# Mutations in a helical minibinder against a Tequintavirus putative endonuclease

Target sequence, possibly a single domain of the protein: MGKYKEMDYDLFNHYFYYDETSKTSLRWKVNKGRVRKDTVAGTYYSQGYYIVRLNKECYLVHRVVWLLLHGEIDSNLMIDHIDRNKLNNKGDNLRQVTQAENNKNRPSQYKKKVN

Starting binder, 94 residues: HNNHEDIAEIAELEIIVKILQKIIEILIKIAKFLKKQLKKVKKAGGGKKEAKILEELMEIVYDMLDDLEYRVQKYDRRAEEAEARAREERERRQ

Computed backbone of the complex, before any changes:
Amino acid sequence: MGKYKEMDYDLFNHYFYYDETSKTSLRWKVNKGRVRKDTVAGTYYSQGYYIVRLNKECYLVHRVVWLLLHGEIDSNLMIDHIDRNKLNNKGDNLRQVTQAENNKNRPSQYKKKVN
Amino acid sequence: HNNHEDIAEIAELEIIVKILQKIIEILIKIAKFLKKQLKKVKKAGGGKKEAKILEELMEIVYDMLDDLEYRVQKYDRRAEEAEARAREERERRQ
Repeated sequence: MGKYKEMDYDLFNHYFYYDETSKTSLRWKVNKGRVRKDTVAGTYYSQGYYIVRLNKECYLVHRVVWLLLHGEIDSNLMIDHIDRNKLNNKGDNLRQVTQAENNKNRPSQYKKKVN
Repeated sequence: HNNHEDIAEIAELEIIVKILQKIIEILIKIAKFLKKQLKKVKKAGGGKKEAKILEELMEIVYDMLDDLEYRVQKYDRRAEEAEARAREERERRQ
């Protein structure tokens, strides 16, 4: 069982692109409903992250950024913020933790999925 | 526009966005609750009318989320434009 919802690269690459000028590091690639192309994707969530909704599901923006930049993401591993600023989703500030690191940082219960 | 007016505009927009983001968080929680209730009704094997009502409520909540997220994006764009104007004015004076 994955800690996070599976994310399909082709789906996300159709709707989003990475852009360091965006405050979330993410922008919409296409128009979707009321959403306009090239606008900032994602909104602040009170737990200190940006989240984005796609097809009635919520996703962590930093995980979307990782997926877009690397083509894949492990649904069992955390994507960590190197500078500890959870709002800084620039690609050079993100790292996928190792399995060993992920196991050591496991809380007494798994975090709830944002999606 | 002068630099003072742009700074004031940025501050005002930040307040509006913060309020809208809090409302969005509440609506996301409501959507999750409705989704959970819908699963319970379907698992019980009855209540087609109840399931339809929950689905309609979920669509209302998603519609509200789409509108608020659009408004946040609009205000974010205005803030970016005000920041760009303020930066250009500072550079012109140097």

The site combined strand residues of the target, including Arg27, Thr43 to Tyr45, Arg53, Glu57 and Cys58, with loop residues such as Lys23, Arg34, Thr39, Val40, Ser46 and Lys56. Binder helix 1 lay against Tyr44 to Ser46, Glu57 and Cys58, while helix 2 ran past the lysines and arginines. All structures and binding changes here were computed, and none was confirmed by measurement.

## Q73N

With Q73N in place, the binder was predicted to outbind the starting design by a wide margin. On helix 2, both Gln73 and Asn73 hydrogen-bonded to the target's Thr39 and the backbone of Val40, so the contacts did not explain the gain. The shorter amide may have made the same bonds with less flexibility to give up. This became the working design.

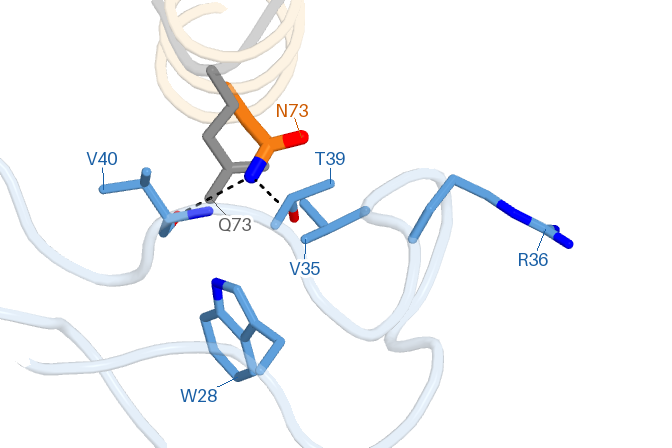
Q73N near target Thr39 and Val40, with the old side chain gray, the new one orange and target residues blue. Dashes in these pictures mark polar contacts in a single prediction; the text follows the consensus of the predictions, so the two can differ.

## K35H, Y62F, Y70L and E80D

In summary, K35H, Y62F, Y70L and E80D were a large predicted setback. The variant could not be placed reliably on the target, so its contacts were unknown. Previously, binder Lys35 and Glu80 had formed salt bridges with target Glu57 and Arg27, while Tyr62 and Tyr70 had rested against Lys56 and Arg34. No single mutation could be blamed.

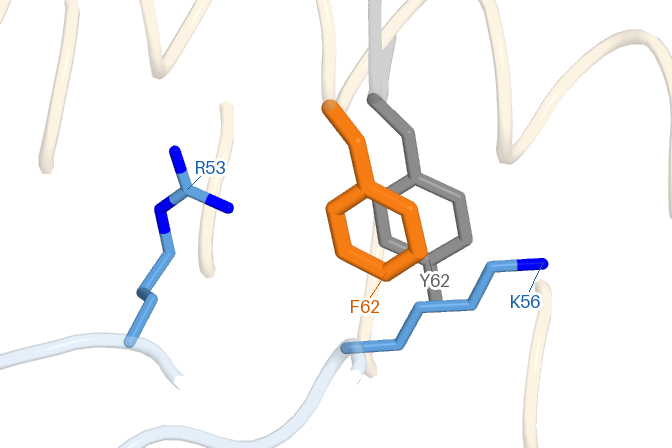
Y62F with target Arg53 and Lys56.

## L65W

L65W read as a large loss for predicted binding. On helix 2, Trp65 kept the leucine's contact with target Arg53 and also reached Cys58. Helix 1 contacts shifted: binder Ile28 moved from Cys58 to Ile51, Lys32 gained Tyr45, Gln21 left Tyr44, and Glu25 lost its bond to the Ser46 side chain. The bulky indole probably crowded the neighboring helix.

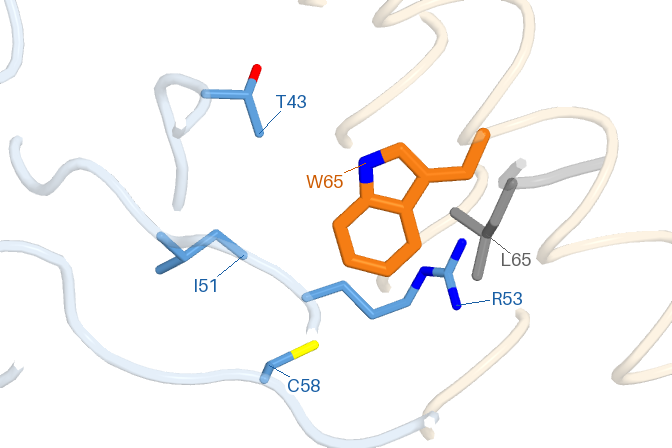
L65W with target Thr43, Ile51, Arg53 and Cys58.

## Q21A and A31D

Against the working design, the variant with Q21A and A31D was predicted to bind tighter. Both positions lay in helix 1. Ala21 touched target Tyr44 as the glutamine had, and residue 31 made no lasting contact either way, leaving the gain unexplained. Alanine's preference for helices may have helped, but neither mutation was tested alone. Both joined the working design.

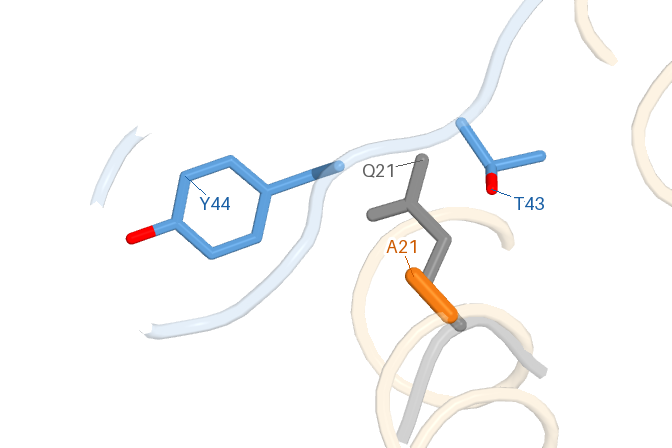
Q21A with target Thr43 and Tyr44.

## D76N

D76N was flagged as likely neutral for predicted affinity. On helix 2, the aspartate's salt bridge to target Lys23 became a hydrogen bond, and contact with Val40 remained. A small polar side chain seemed sufficient here, even without a charge. The working design kept Asp76.

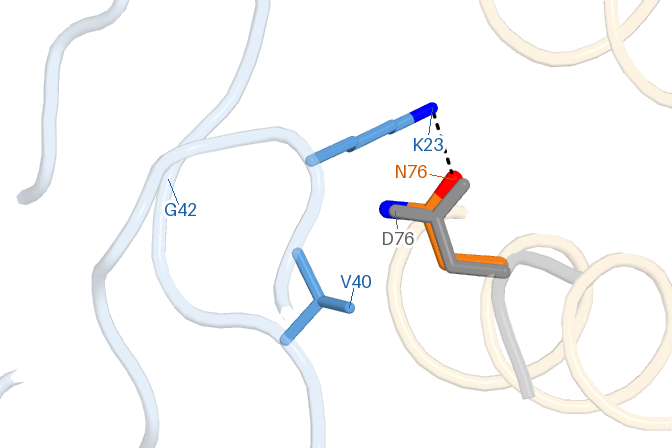
D76N with target Lys23, Val40 and Gly42.

## Y62D, Y70M, D76R and E80T

With Y62D, Y70M, D76R and E80T in helix 2, the binder was predicted to fall far short of the working design. Asp62 added a salt bridge to target Arg53, Met70 still lay against Arg34, and binder Asp63 gained bonds to that arginine. However, Arg76 traded Lys23 and Val40 for a hydrogen bond to the Gly42 backbone, and Thr80 lost the Arg27 bridge. Removing acids and adding a positive charge beside these basic target residues may have outweighed the new contacts.

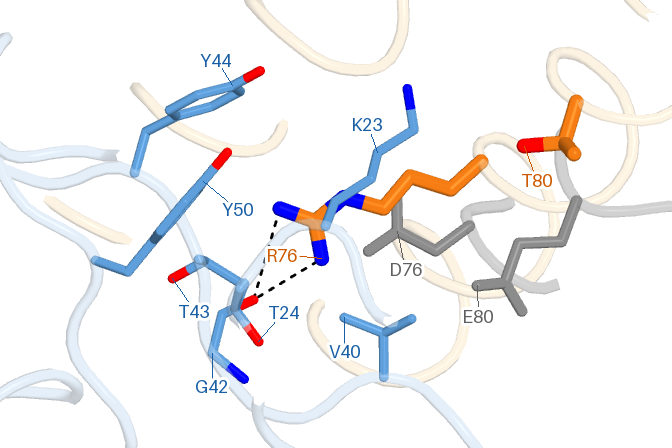
D76R and E80T with target residues including Lys23, Val40 and Gly42.

## I28V

The computed verdict on I28V was a neutral change. Ile28 in helix 1 had pressed against target Tyr45 and Cys58, whereas the smaller valine only grazed Ile51, Arg53 and Cys58. Close packing here apparently contributed little. Ile28 was retained.

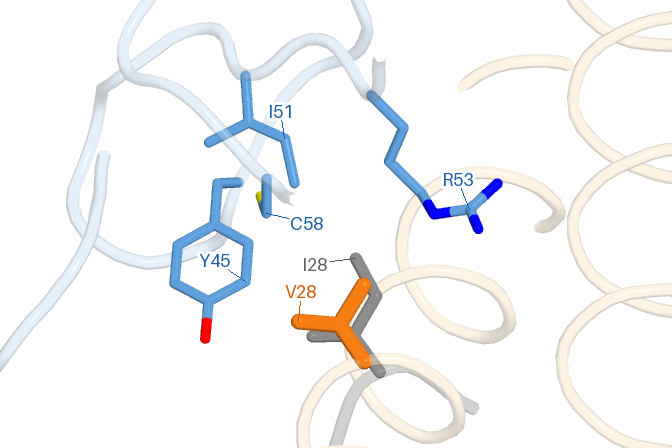
I28V with target Tyr45, Ile51, Arg53 and Cys58.

## A21V and E25M

A21V with E25M came out as a loss for predicted binding. Val21 still touched target Tyr44. Met25 stayed against Tyr45 and Ser46 but lacked the glutamate's hydrogen bonds to the Ser46 side chain and backbone. Farther away, binder Arg77 gained Thr39 and Asp76 left Val40. Either the missing bonds or valine's poorer fit in a helix could have been responsible.

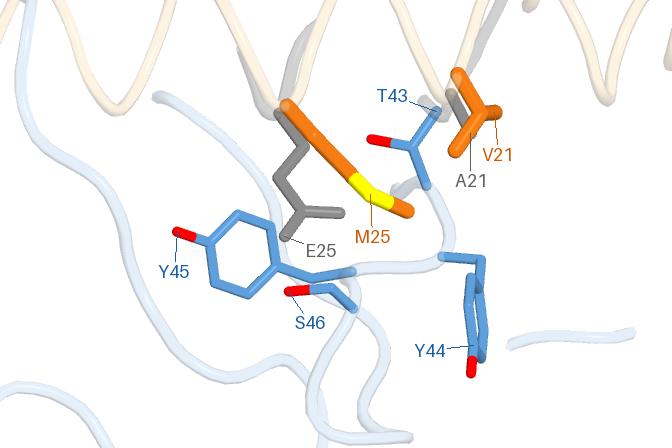
E25M and A21V with target Thr43, Tyr44, Tyr45 and Ser46.

## K32R, L65M, N73V and D76N

Compared with the working design, the variant carrying K32R, L65M, N73V and D76N was expected to bind more weakly. Arg32 leaned more closely on target Lys113, Met65 kept the Arg53 contact, and Asn76 behaved as it had alone. Val73 touched Val35 and Thr39, but its hydrocarbon side chain could not replace the asparagine's hydrogen bonds to Thr39 and Val40. That made N73V the likeliest cause, although it was not isolated.

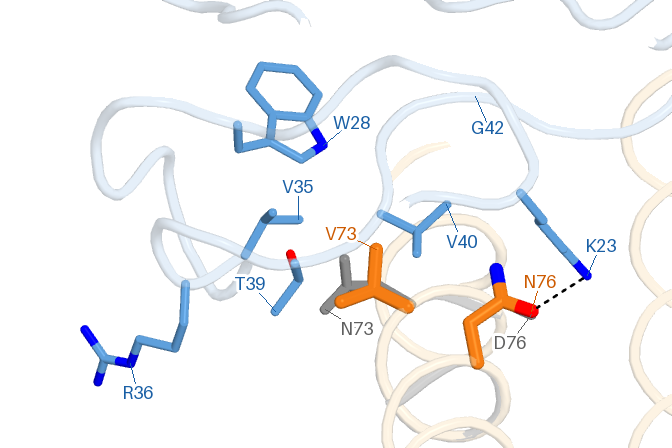
N73V and D76N with target residues including Lys23, Val35, Thr39 and Val40.

## A21V and E80W

A21V with E80W was flagged for a large predicted affinity loss. Val21 remained against target Tyr44. Trp80 gave up the Arg27 salt bridge without finding a stable partner, and binder Asp76 slipped off Val40. The lost charge pair was a plausible cause, though Val21 may have contributed.

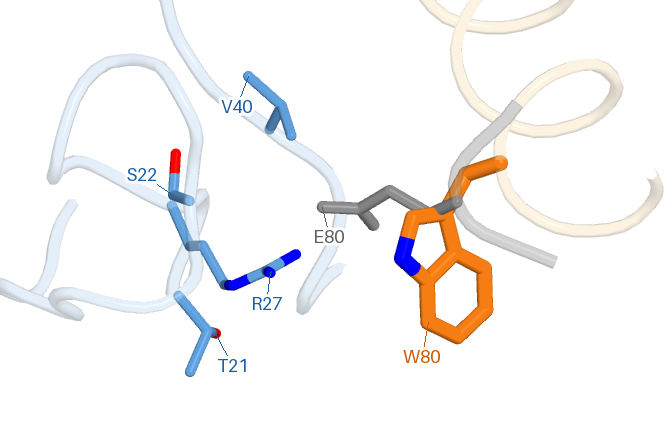
E80W with target Thr21, Ser22, Arg27 and Val40.

## E59W and E69K

With E59W and E69K in place, the binder was predicted to underperform the working design badly. No trustworthy bound arrangement emerged. The original helix 2 glutamates had paired with target Lys56 and Arg53, respectively. Removing both acids and putting a lysine near Arg53 probably spoiled the charge match.

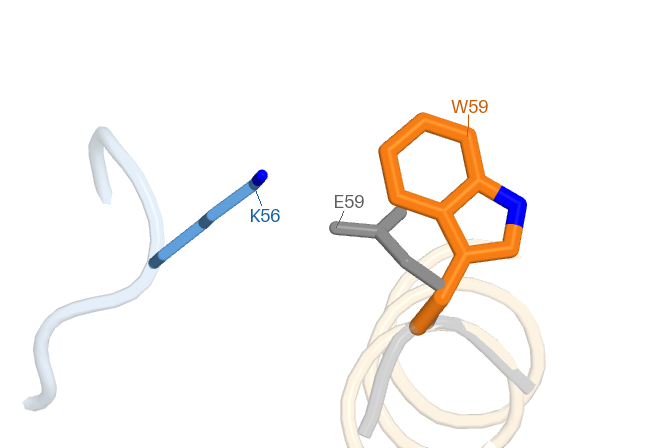
E59W beside target Lys56, with the variant laid onto the earlier design's pose.

## A21Q, Y62L, L65V and E80A

Taken together, A21Q, Y62L, L65V and E80A were a major predicted setback. The modelled complex was too uncertain for contacts to be read. The replaced residues had met target Tyr44, Lys56, Arg53 and Arg27, respectively, so the damage could have arisen anywhere along the site.

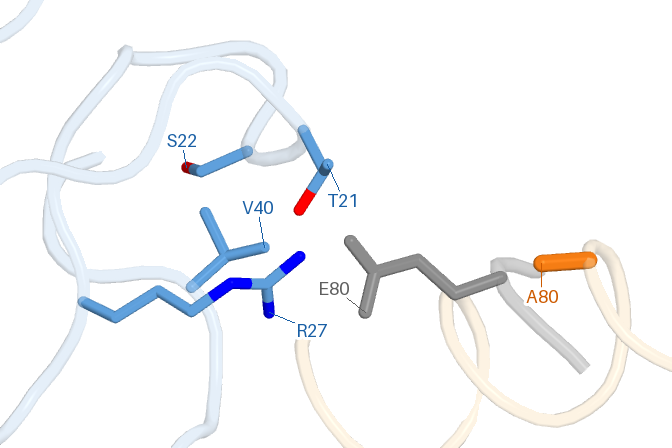
E80A with target Thr21, Ser22, Arg27 and Val40.

## E25S

E25S looked like a non-event for predicted binding. Ser25 stayed against target Tyr45 and Ser46, keeping the hydrogen bond to the Ser46 backbone but losing the one to its side chain. Binder Arg77 also gained Thr39. Read alongside Met25, this suggested that the backbone bond might matter more than charge or length. Glu25 stayed in the working design.

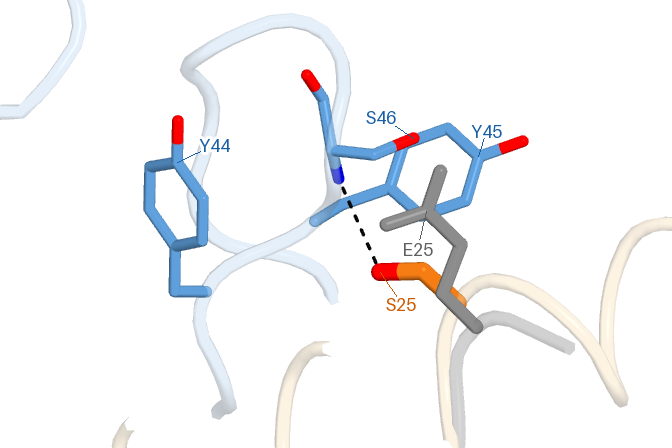
E25S with target Tyr44, Tyr45 and Ser46.

## R77N and E80W

Set against the working design, the variant with R77N and E80W was predicted to bind far more weakly. Asn77 settled against target Thr39, which the arginine had only brushed. Trp80 lay against Lys23 instead of bridging to Arg27, and binder Asp76 again left Val40. The added packing seemed a poor substitute for the salt bridge.

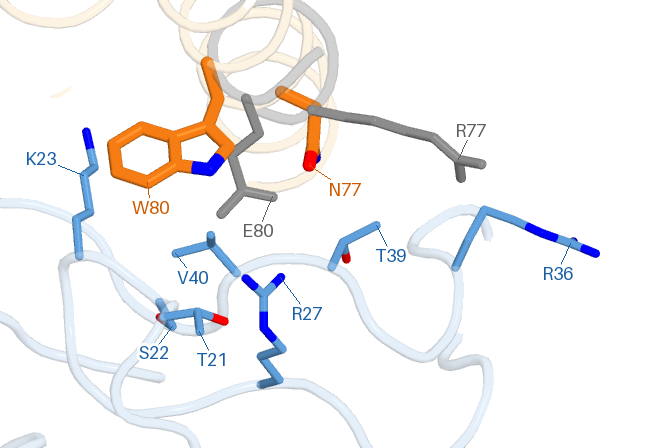
E80W and R77N with target residues including Lys23, Arg27, Thr39 and Val40.

## K22N

K22N was flagged as making little difference to computed affinity. Neither residue at this helix 1 position held any contact with the target, consistent with that result. The mutation was not kept.

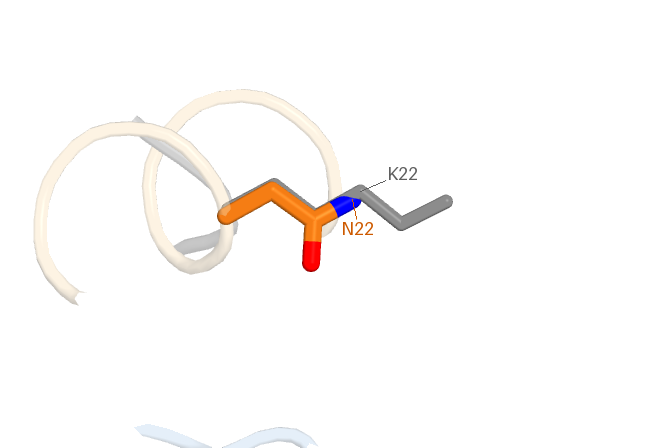
K22N, with no target residue close enough to be drawn.

## N3I, V17Y, I23R and Y62D

With N3I, V17Y, I23R and Y62D in place, the binder was predicted to outbind the working design. Val17 in helix 1 had only skimmed target Lys23. The longer Tyr17 lay against Lys23, Thr43 and Tyr44 and hydrogen-bonded to the Tyr44 backbone, while binder Ala21 lost touch with Tyr44. Asp62 kept the tyrosine's contact with Lys56 and added salt bridges to Arg53 and Lys56. Binder residues 3 and 23 stayed clear of the target.

Tyr17 and Asp62 were the likely contributors, but neither was isolated, and Y62D had also appeared in a much poorer combination. All four mutations entered the working design.

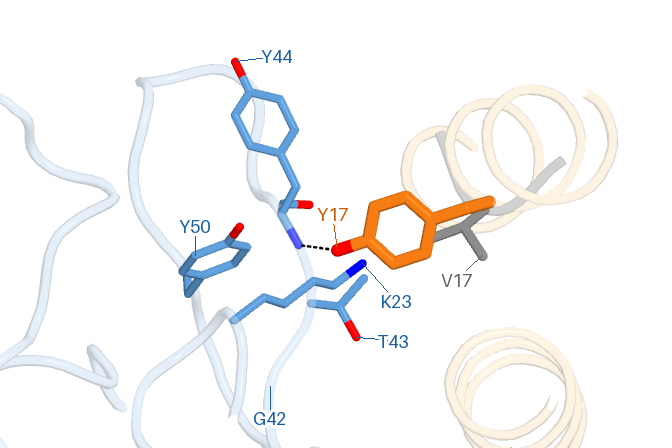
V17Y with target Lys23, Gly42, Thr43, Tyr44 and Tyr50.

## D62L and E80Q

The outcome for D62L with E80Q was a predicted setback. Leu62 still touched target Lys56 but lost the salt bridges to it and Arg53, and Gln80 only brushed Arg27. Binder Ile28 shifted from Tyr45 toward Arg53, and Asp76 left Val40. Losing negative charge probably hurt, though the two positions' shares could not be separated.

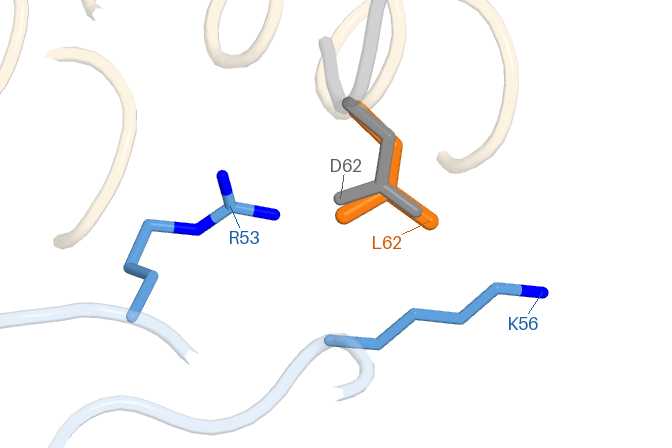
D62L with target Arg53 and Lys56.

## The final design

The best design carried N3I, V17Y, Q21A, I23R, A31D, Y62D and Q73N. It was predicted to bind far better than the start, with a confidently modelled interface.

Final sequence: HNIHEDIAEIAELEIIYKILAKRIEILIKIDKFLKKQLKKVKKAGGGKKEAKILEELMEIVDDMLDDLEYRVNKYDRRAEEAEARAREERERRQ

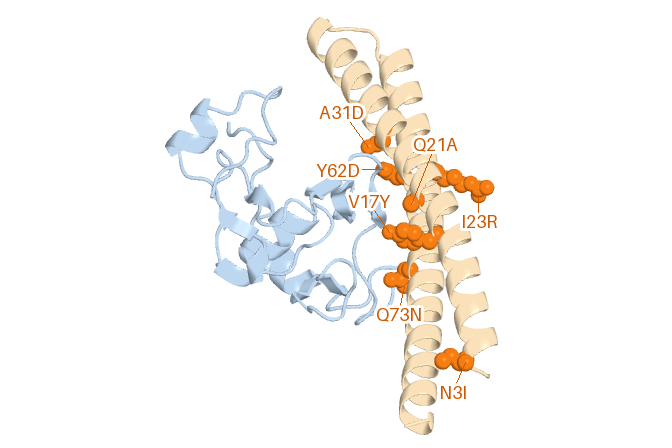
The whole final complex, with the target pale blue, the binder pale orange and side chains that differ from the start as orange spheres.

## What the target wants

The predictions favored an acidic face on binder helix 2: Glu59 and Asp62 toward target Lys56, Asp62, Asp66 and Glu69 toward Arg53, Asp67 toward Arg34, and Glu80 toward Arg27. Every design that replaced Glu80 fared worse, although each carried other mutations. The clearest single preference was asparagine at binder position 73, bonding to target Thr39 and Val40. Position 76 accepted aspartate or asparagine.

On helix 1, the favored design had Tyr17 reaching target Tyr44, a small residue at 21, a hydrogen-bonding residue at 25 for the Ser46 backbone, and Lys35 paired with Glu57. Position 28 tolerated isoleucine or valine.

The predictions argued against tryptophan's bulk at binder position 65, where leucine fitted against target Arg53. Less directly, they disfavored valine at 21 or 73, positive charges at 69 or 76, and trading salt bridges for hydrophobic contact.